# Antibody mutations at the surface of a DUF3788 protein

The binder, an antibody Fv, covers a patch of helices and loops on a DUF3788 domain-containing protein from Eggerthellaceae. Acidic side chains mix there with aromatic and aliphatic ones. All structures and binding effects here are model predictions, and experiments might show otherwise.

Target sequence: MAAWHELFPLDREPTMEDIAGYIDHPLWDAFTAFVDESYGAKPRIEYSRCGGAPGWNVKYKARGRALCTVYPRDGFFICMVSVGSKEKDEAEALLATADPYVRALYERSADSSMGRWLMIEITSEGILRDAEALMLLRAAPKGARS

Starting design: VH: QVQLQESGPGLVKPSETLSLTCTVSGFSLSNLELHWVRQAPGKGLEWLGVIRLYGRIRYNTPFTSRLTISVDTSKNQFSLKLSSVTAADTAVYYCARSKKRVIEHWGQGTLVTVSS VL: EIVLTQSPDFQSVTPKEKVTITCRASQSVMKYLHWYQQKPDQSPKLLIKHGSTLESGIPSRFSGSGSGTDFTLTINSLEAEDAATYYCQQSFLYPRTFGQGTKLEIK

The predicted pose of the binder on its target:
Amino acid sequence: MAAWHELFPLDREPTMEDIAGYIDHPLWDAFTAFVDESYGAKPRIEYSRCGGAPGWNVKYKARGRALCTVYPRDGFFICMVSVGSKEKDEAEALLATADPYVRALYERSADSSMGRWLMIEITSEGILRDAEALMLLRAAPKGARS
Amino acid sequence: QVQLQESGPGLVKPSETLSLTCTVSGFSLSNLELHWVRQAPGKGLEWLGVIRLYGRIRYNTPFTSRLTISVDTSKNQFSLKLSSVTAADTAVYYCARSKKRVIEHWGQGTLVTVSS
Amino acid sequence: EIVLTQSPDFQSVTPKEKVTITCRASQSVMKYLHWYQQKPDQSPKLLIKHGSTLESGIPSRFSGSGSGTDFTLTINSLEAEDAATYYCQQSFLYPRTFGQGTKLEIK
Repeated sequence: MAAWHELFPLDREPTMEDIAGYIDHPLWDAFTAFVDESYGAKPRIEYSRCGGAPGWNVKYKARGRALCTVYPRDGFFICMVSVGSKEKDEAEALLATADPYVRALYERSADSSMGRWLMIEITSEGILRDAEALMLLRAAPKGARS
Repeated sequence: QVQLQESGPGLVKPSETLSLTCTVSGFSLSNLELHWVRQAPGKGLEWLGVIRLYGRIRYNTPFTSRLTISVDTSKNQFSLKLSSVTAADTAVYYCARSKKRVIEHWGQGTLVTVSS
Repeated sequence: EIVLTQSPDFQSVTPKEKVTITCRASQSVMKYLHWYQQKPDQSPKLLIKHGSTLESGIPSRFSGSGSGTDFTLTINSLEAEDAATYYCQQSFLYPRTFGQGTKLEIK
């Protein structure tokens, strides 16, 4: 089974269609619809040489804020979301009723002055909803007033 | 238009290998997700496996040790091999094409009978 | 593995009547549930995709509804040509799975 970075090395940038085809999971369609509907954010496809996650990834921003970075995998994707000090209390309240996987991931993550960085493997609808909720804490949807 | 045609022997002896070929026309195989589905006489539809984009294959769990799915893009052929067959493998075998996770084109099917 | 359970297994109906067939999934498939019609000695034919989207060329008397675990195929004003076996099929996870089928006969 060919790994993502082997199919799409640095000199072969994928399209969004290539990414969707590699992931091959309806949760990817649900996630991209959420980002478009909530933020209207355009994907940026960027290459990373990070040893634990080499290859092309997808970054989303809304109004100058980073929303997430997505790492394509075979049959799922990883959504990296940060929880900063401003979001910590609300995030912990949200995570009290979240999927046990997401809560455990949060609890074992390093808590630094730069916040926590969660590499969430999106493998179920519940996990997806938790990741999206954390993104909403990170940045409000377009047209929202707080 | 995508056209799918199954071919192969209609009769296979128990313990031997069932071999089928699906000839695909109308599109390049590299752009297709292709499935094998079977139906025992008088029974429901049973999904066997798929070759997905980038050559990635998934098999239905009961068949992982006996089933081989392959593609030959130079011949536009999509193939199935099922080893160690028994009478329980008697069925109509369909090849089918999916797009956006929906199986929308089916071959006409070919009956394979497993009998001494 | 996602098990799809159809109801009823068999139904004998009068032409022009409304027919409802249900499909229940053992876990959520979101909208990734599709309906097929199969007449004797024929290949399956796609009717409804993604829960409720009618396939091109399929008569408007067919409709689908539902999401998650509970799905319904409806045939409004049944025609004689609708005598067939109907299958639901999910594409949310591998392996792909079919319901056991619902056979409709016309009285």

Binder residues carry H: (heavy chain) or L: (light chain), and target residues have no prefix. Numbering is sequential along each chain. Each trial modifies the best design so far, called the parent sequence.

## H:Tyr54 to Asn and L:Ser28 to Gly

With H:Tyr54 to Asn and L:Ser28 to Gly, one would expect far weaker binding than with the parent sequence. In CDR-H2, H:Tyr54 rests against Leu7, Phe8 and Tyr22 and hydrogen-bonds to Asp18, while L:Ser28 only grazes Glu125. The variant cannot be placed reliably, and neither mutation can be blamed alone. Both are dropped.

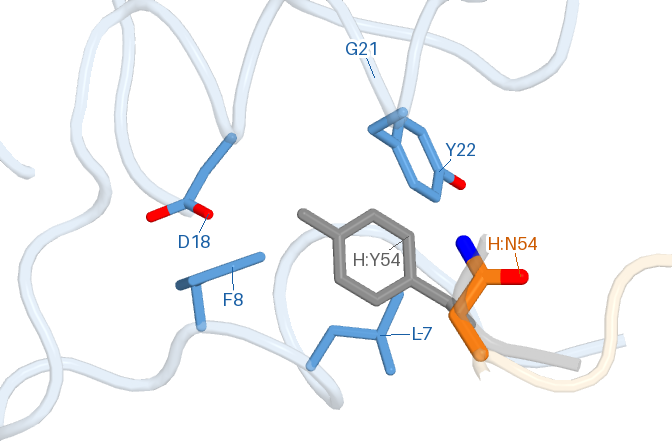
H:Tyr54 to Asn, overlaid on the parent pose, with the old side chain gray, the new one orange, and target residues including Leu7, Phe8, Asp18 and Tyr22 blue. Throughout, dashed lines are the polar contacts of just the one model drawn; a bond that most other predictions lack is treated as absent in the text.

## L:Met30 to Tyr and L:Phe92 to Arg

The variant with L:Met30 to Tyr and L:Phe92 to Arg is predicted to be a far worse binder than the parent sequence. L:Met30 originally lies against Glu125, and L:Phe92 covers His25 and Pro26. Arginine may suit those rings poorly, but no dependable pose emerges to confirm this. The pair is discarded.

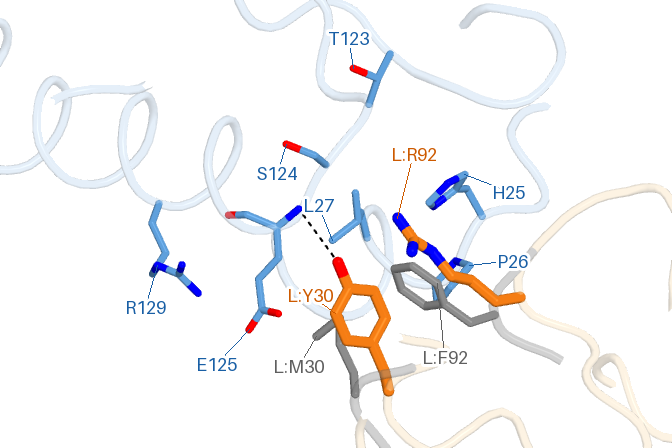
L:Met30 to Tyr and L:Phe92 to Arg, with His25, Pro26, Leu27 and Glu125.

## H:Glu33 to Leu and H:Arg56 to His

Against the target, H:Glu33 to Leu with H:Arg56 to His performs far worse in the model than the parent sequence, which stays. Leucine removes a negative charge near Asp24. Histidine replaces an arginine that contacts Met1 and Tyr22, hydrogen-bonds to the Gly21 and Tyr22 backbone, and forms a salt bridge with Asp74. Losing that network plausibly outweighs any relief of repulsion, although the variant's placement is uncertain.

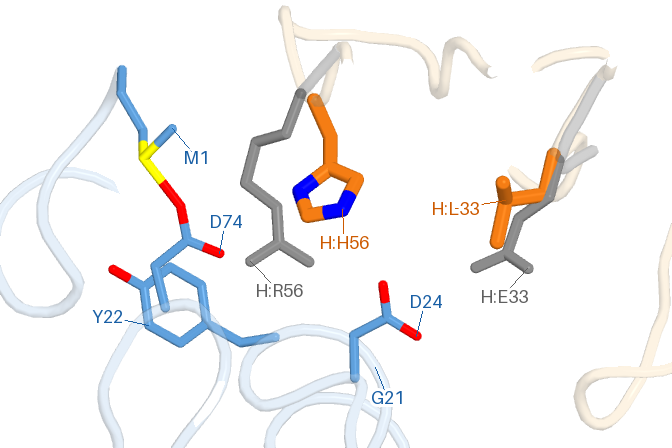
H:Glu33 to Leu and H:Arg56 to His, overlaid on the parent pose, with Met1, Tyr22, Asp24 and Asp74.

## H:Arg101 to Thr

Checked computationally, H:Arg101 to Thr looks like a large step down from the parent sequence and is rejected. This CDR-H3 arginine leans on Pro26 and pairs with Asp29. The variant has no well-defined pose, and the short, branched threonine probably cannot reach far enough to replace those contacts.

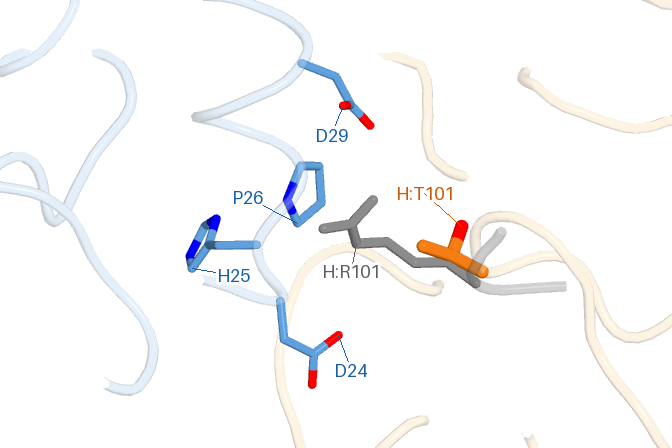
H:Arg101 to Thr, with Asp24, His25, Pro26 and Asp29.

## H:Ile57 to Thr and H:Arg101 to Tyr

If H:Ile57 to Thr and H:Arg101 to Tyr are applied, predicted binding goes up. Tyrosine gives up the Asp29 salt bridge but lies against His25, Pro26 and Asp29 and hydrogen-bonds to the His25 backbone. Elsewhere, H:Arg52 loses Asp74, and H:Tyr54 loses Tyr22 and the Asp18 backbone. Neither residue at H:57 contacts the target steadily, so the ring is the likelier cause, though it is not tested alone. The variant becomes the parent sequence.

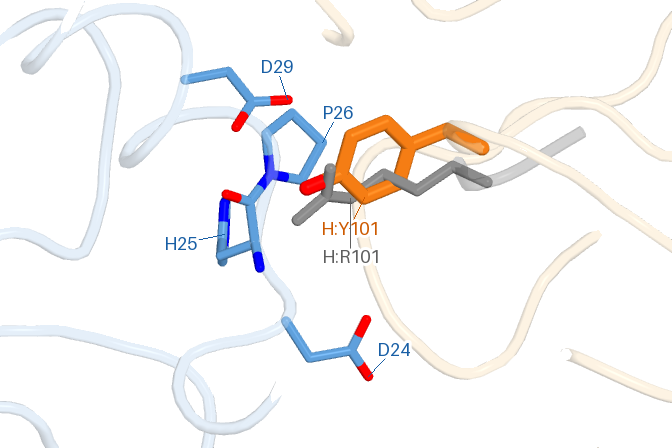
H:Arg101 to Tyr, with Asp24, His25, Pro26 and Asp29.

## L:Phe92 to Val and L:Tyr94 to Arg

With L:Phe92 to Val and L:Tyr94 to Arg, one would expect much weaker binding than with the parent sequence. Phenylalanine covers His25, Pro26 and Leu27, whereas valine only skims Asp24 through Pro26. L:Arg94 trades tyrosine's hydrogen bond and packing with Asp24 for a salt bridge, and L:Arg96 also pairs with Asp24. The added charge pairing apparently cannot replace the aromatic contacts. Neither mutation is kept.

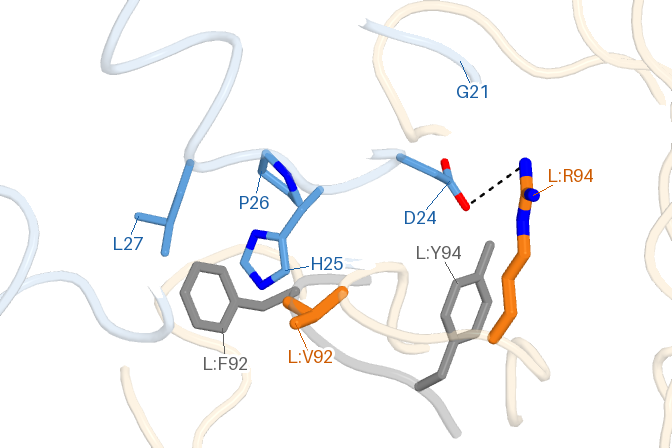
L:Phe92 to Val and L:Tyr94 to Arg, with Asp24, His25, Pro26 and Leu27.

## H:Arg56 to Lys and H:Tyr101 to Arg

The variant with H:Arg56 to Lys and H:Tyr101 to Arg is modelled as a worse binder than the parent sequence and is dropped. Lysine still meets Met1 and Tyr22 but loses the backbone hydrogen bonds and Asp74 salt bridge, suggesting that charge alone cannot replace arginine's branched guanidinium group. H:Arg101 regains the Asp29 salt bridge but lacks the His25 backbone bond. Either change could contribute.

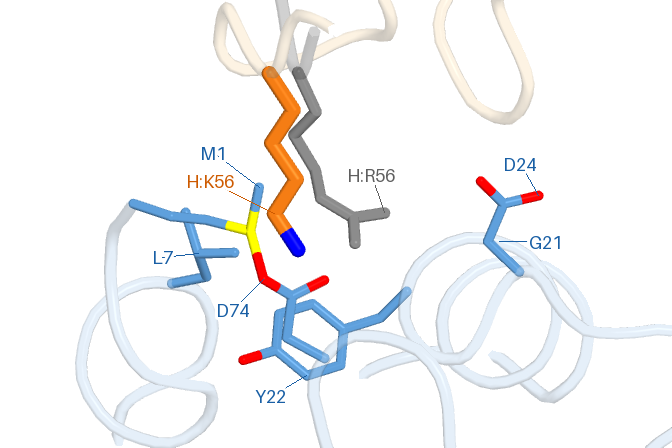
H:Arg56 to Lys, with Met1, Gly21, Tyr22 and Asp74.

## L:Ser91 to Arg

Against the target, L:Ser91 to Arg is predicted to perform worse than the parent sequence. Serine just brushes Pro26, while arginine forms a salt bridge and a backbone hydrogen bond with Asp24. These contacts do not explain the decline. Serine stays.

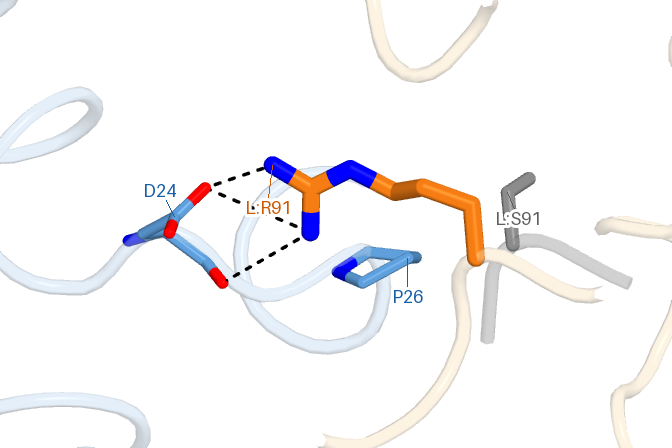
L:Ser91 to Arg, with Asp24 and Pro26.

## L:Leu93 to Asp

In silico, L:Leu93 to Asp looks like an improvement on the parent sequence. Leucine scarcely reaches His25, whereas aspartate hydrogen-bonds to it. The L:Phe92 backbone also bonds to His25, H:Arg52 recovers its Asp74 salt bridge, and H:Arg58 bonds to the Asp74 backbone. A polar partner for the histidine may settle the wider interface. The mutation is carried forward.

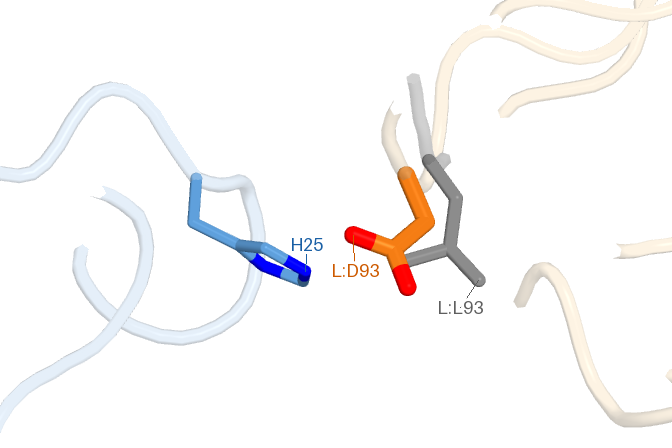
L:Leu93 to Asp, with His25.

## H:Arg58 to Ser

If H:Arg58 to Ser is applied, computed binding stays about level. Arginine holds Asp74 through a salt bridge and a backbone hydrogen bond, while serine makes no lasting contact. Those bonds seem dispensable, perhaps because H:Arg52 and H:Arg56 also engage Asp74. The parent sequence is retained.

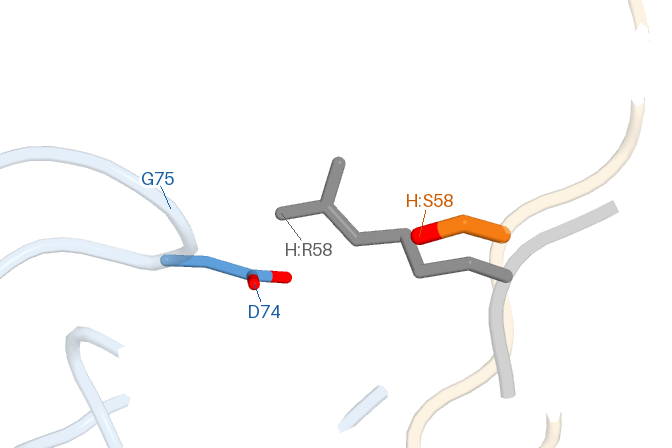
H:Arg58 to Ser, with Asp74 and Gly75.

## H:Tyr54 to Glu and H:Tyr101 to Lys

With H:Tyr54 to Glu and H:Tyr101 to Lys, one would expect binding about as tight as that of the parent sequence, which stays. Glutamate loses the Phe8 and Asp18 contacts. Lysine exchanges contacts with His25, Pro26 and Asp29 for a salt bridge to Asp24. Neighbours shift too, with H:Arg58 gaining Asp24 and H:Arg52 losing Asp74. Gains may offset losses, and neither tyrosine appears indispensable in this combination.

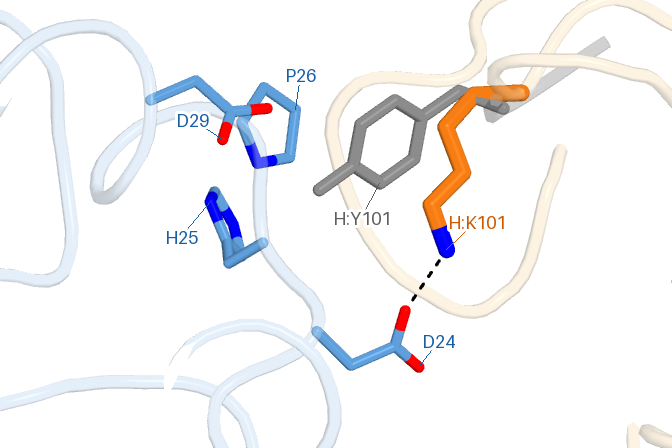
H:Tyr101 to Lys, with Asp24, His25, Pro26 and Asp29.

## H:Arg56 to Ser and L:Met30 to Trp

The variant with H:Arg56 to Ser and L:Met30 to Trp is predicted to be a far worse binder than the parent sequence. Tryptophan extends methionine's Glu125 contact to Pro26, Leu27 and Ala30, and hydrogen-bonds to Glu125 as L:Ser28 lets go. Serine, however, retains only Met1 from the arginine's network, which is probably the dominant loss. Both are discarded.

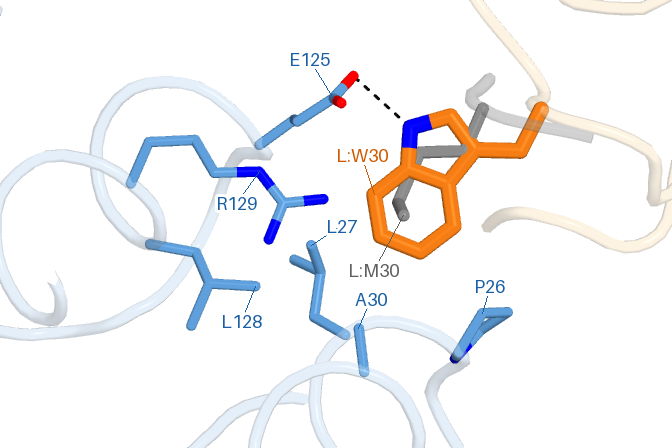
L:Met30 to Trp, with Pro26, Leu27, Ala30 and Glu125.

## L:Tyr32 to Phe and L:Phe92 to Asp

Against the target, L:Tyr32 to Phe with L:Phe92 to Asp performs far worse in the model than the parent sequence. Both original rings touch Pro26, and the variant has no reliable pose. The first mutation removes only a hydroxyl, while the second swaps the ring over His25, Pro26 and Leu27 for a small charged group, making it the likelier cause. Neither is kept.

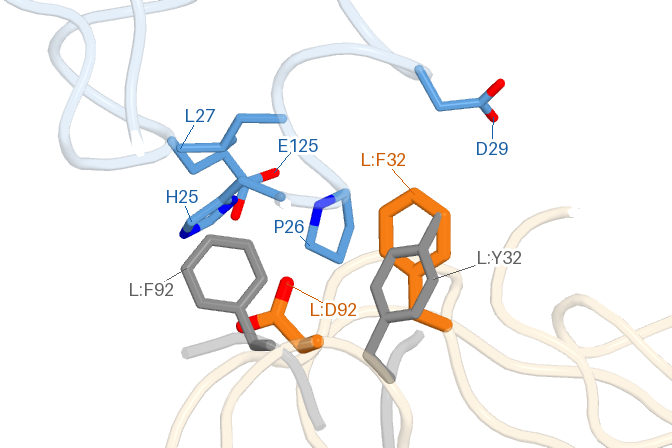
L:Tyr32 to Phe and L:Phe92 to Asp, with His25, Pro26 and Leu27.

## H:Glu33 to Tyr and H:Tyr101 to Phe

Checked computationally, H:Glu33 to Tyr with H:Tyr101 to Phe looks like a step up from the parent sequence. A neutral ring now rests against Asp24 in place of a nearby like charge, although H:Arg52 loses its packing there. H:Phe101 gives up the Asp29 hydrogen bond but covers Asp24 as well as His25 and Pro26. Reduced repulsion and broader ring contact may each help, and both mutations are carried forward.

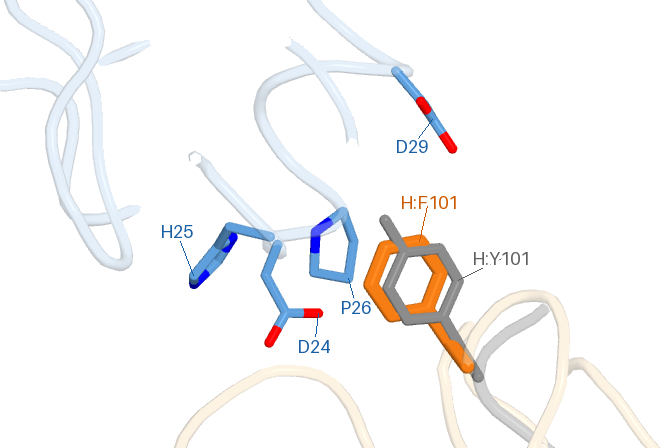
H:Tyr101 to Phe, with Asp24, His25, Pro26 and Asp29.

## H:Leu29 to Val and H:Tyr54 to Phe

If H:Leu29 to Val and H:Tyr54 to Phe are applied, predicted binding stays roughly flat. Position H:29 makes no stable target contact either way. Phenylalanine loses the Asp18 hydrogen bond but keeps Leu7 and Phe8 and adds packing against Asp18 and Tyr22, possibly an even trade. The parent sequence stands.

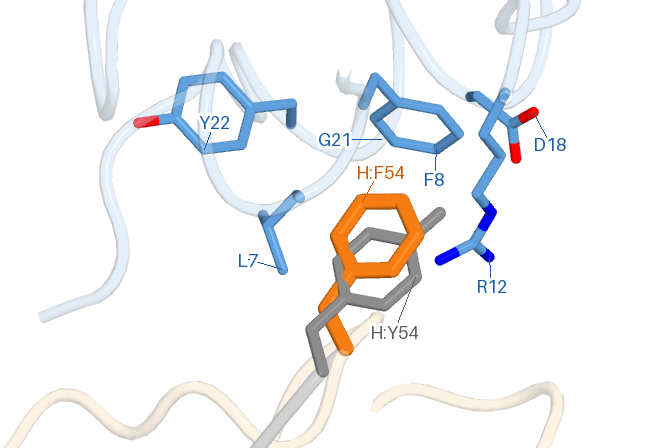
H:Tyr54 to Phe, with Leu7, Phe8, Asp18 and Tyr22.

## H:Val102 to Ala

With H:Val102 to Ala, one would expect far weaker binding than with the parent sequence. Neither side chain touches the target consistently. Yet H:Phe101 loses Asp24, H:Arg52 loses Asp74, and H:Arg58 loses its Asp74 backbone bond, while H:Tyr33 bonds to Asp24 and H:Lys100 pairs with Asp29. The effect seems indirect, and valine may support the shape of CDR-H3. The mutation is dropped.

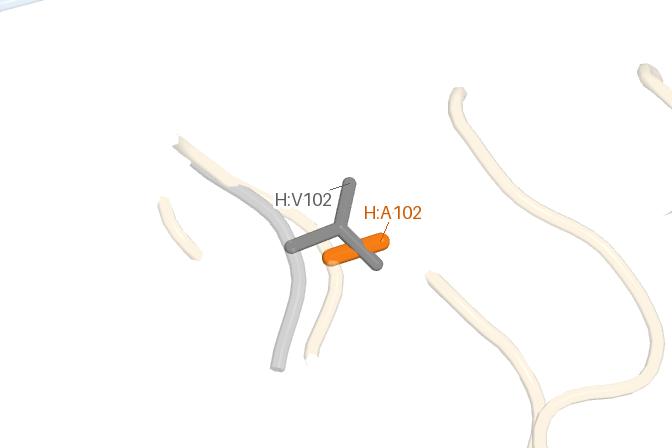
H:Val102 to Ala, with no target residue near enough to draw.

## The final design

The best design carries H:Glu33 to Tyr, H:Ile57 to Thr, H:Arg101 to Phe and L:Leu93 to Asp. It is predicted to bind far better than the starting design, and its interface is modelled with confidence.

Final design: VH: QVQLQESGPGLVKPSETLSLTCTVSGFSLSNLYLHWVRQAPGKGLEWLGVIRLYGRTRYNTPFTSRLTISVDTSKNQFSLKLSSVTAADTAVYYCARSKKFVIEHWGQGTLVTVSS VL: EIVLTQSPDFQSVTPKEKVTITCRASQSVMKYLHWYQQKPDQSPKLLIKHGSTLESGIPSRFSGSGSGTDFTLTINSLEAEDAATYYCQQSFDYPRTFGQGTKLEIK

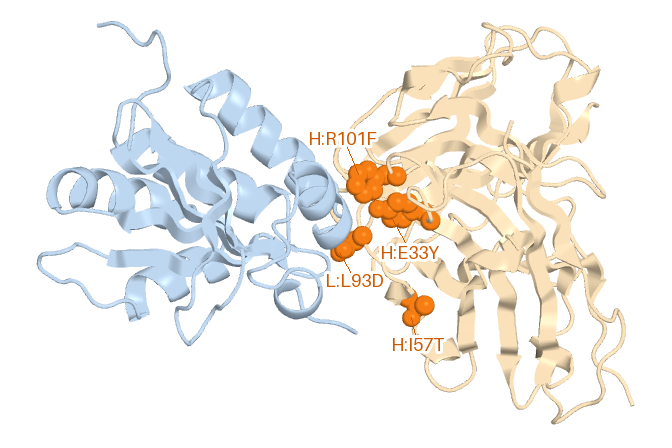
The final complex, with the target pale blue, the binder pale orange, and side chains that differ from the start as orange spheres.

## What the target wants from a binder

The predictions favor aromatic cover over the stretch from Asp24 to Leu27, supplied by H:Tyr33, H:Phe101, L:Tyr32, L:Phe92 and L:Tyr94, with L:Asp93 hydrogen-bonding to His25. They also favor H:Arg56, which links the Gly21 and Tyr22 backbone to Asp74, and H:Val102 behind the interface. Every variant that replaces H:Arg56 or L:Phe92 fares worse, although each carries a second mutation. H:Arg52 pairs with Asp24 and Asp74 but is untested.

Position H:58 tolerates serine, and H:54 accepts phenylalanine or glutamate in the combinations tried. The predictions argue against a short side chain at H:101, arginine at L:91 and probably an acid at H:33. Although this surface is acidic, extra salt bridges do not reliably improve predicted binding.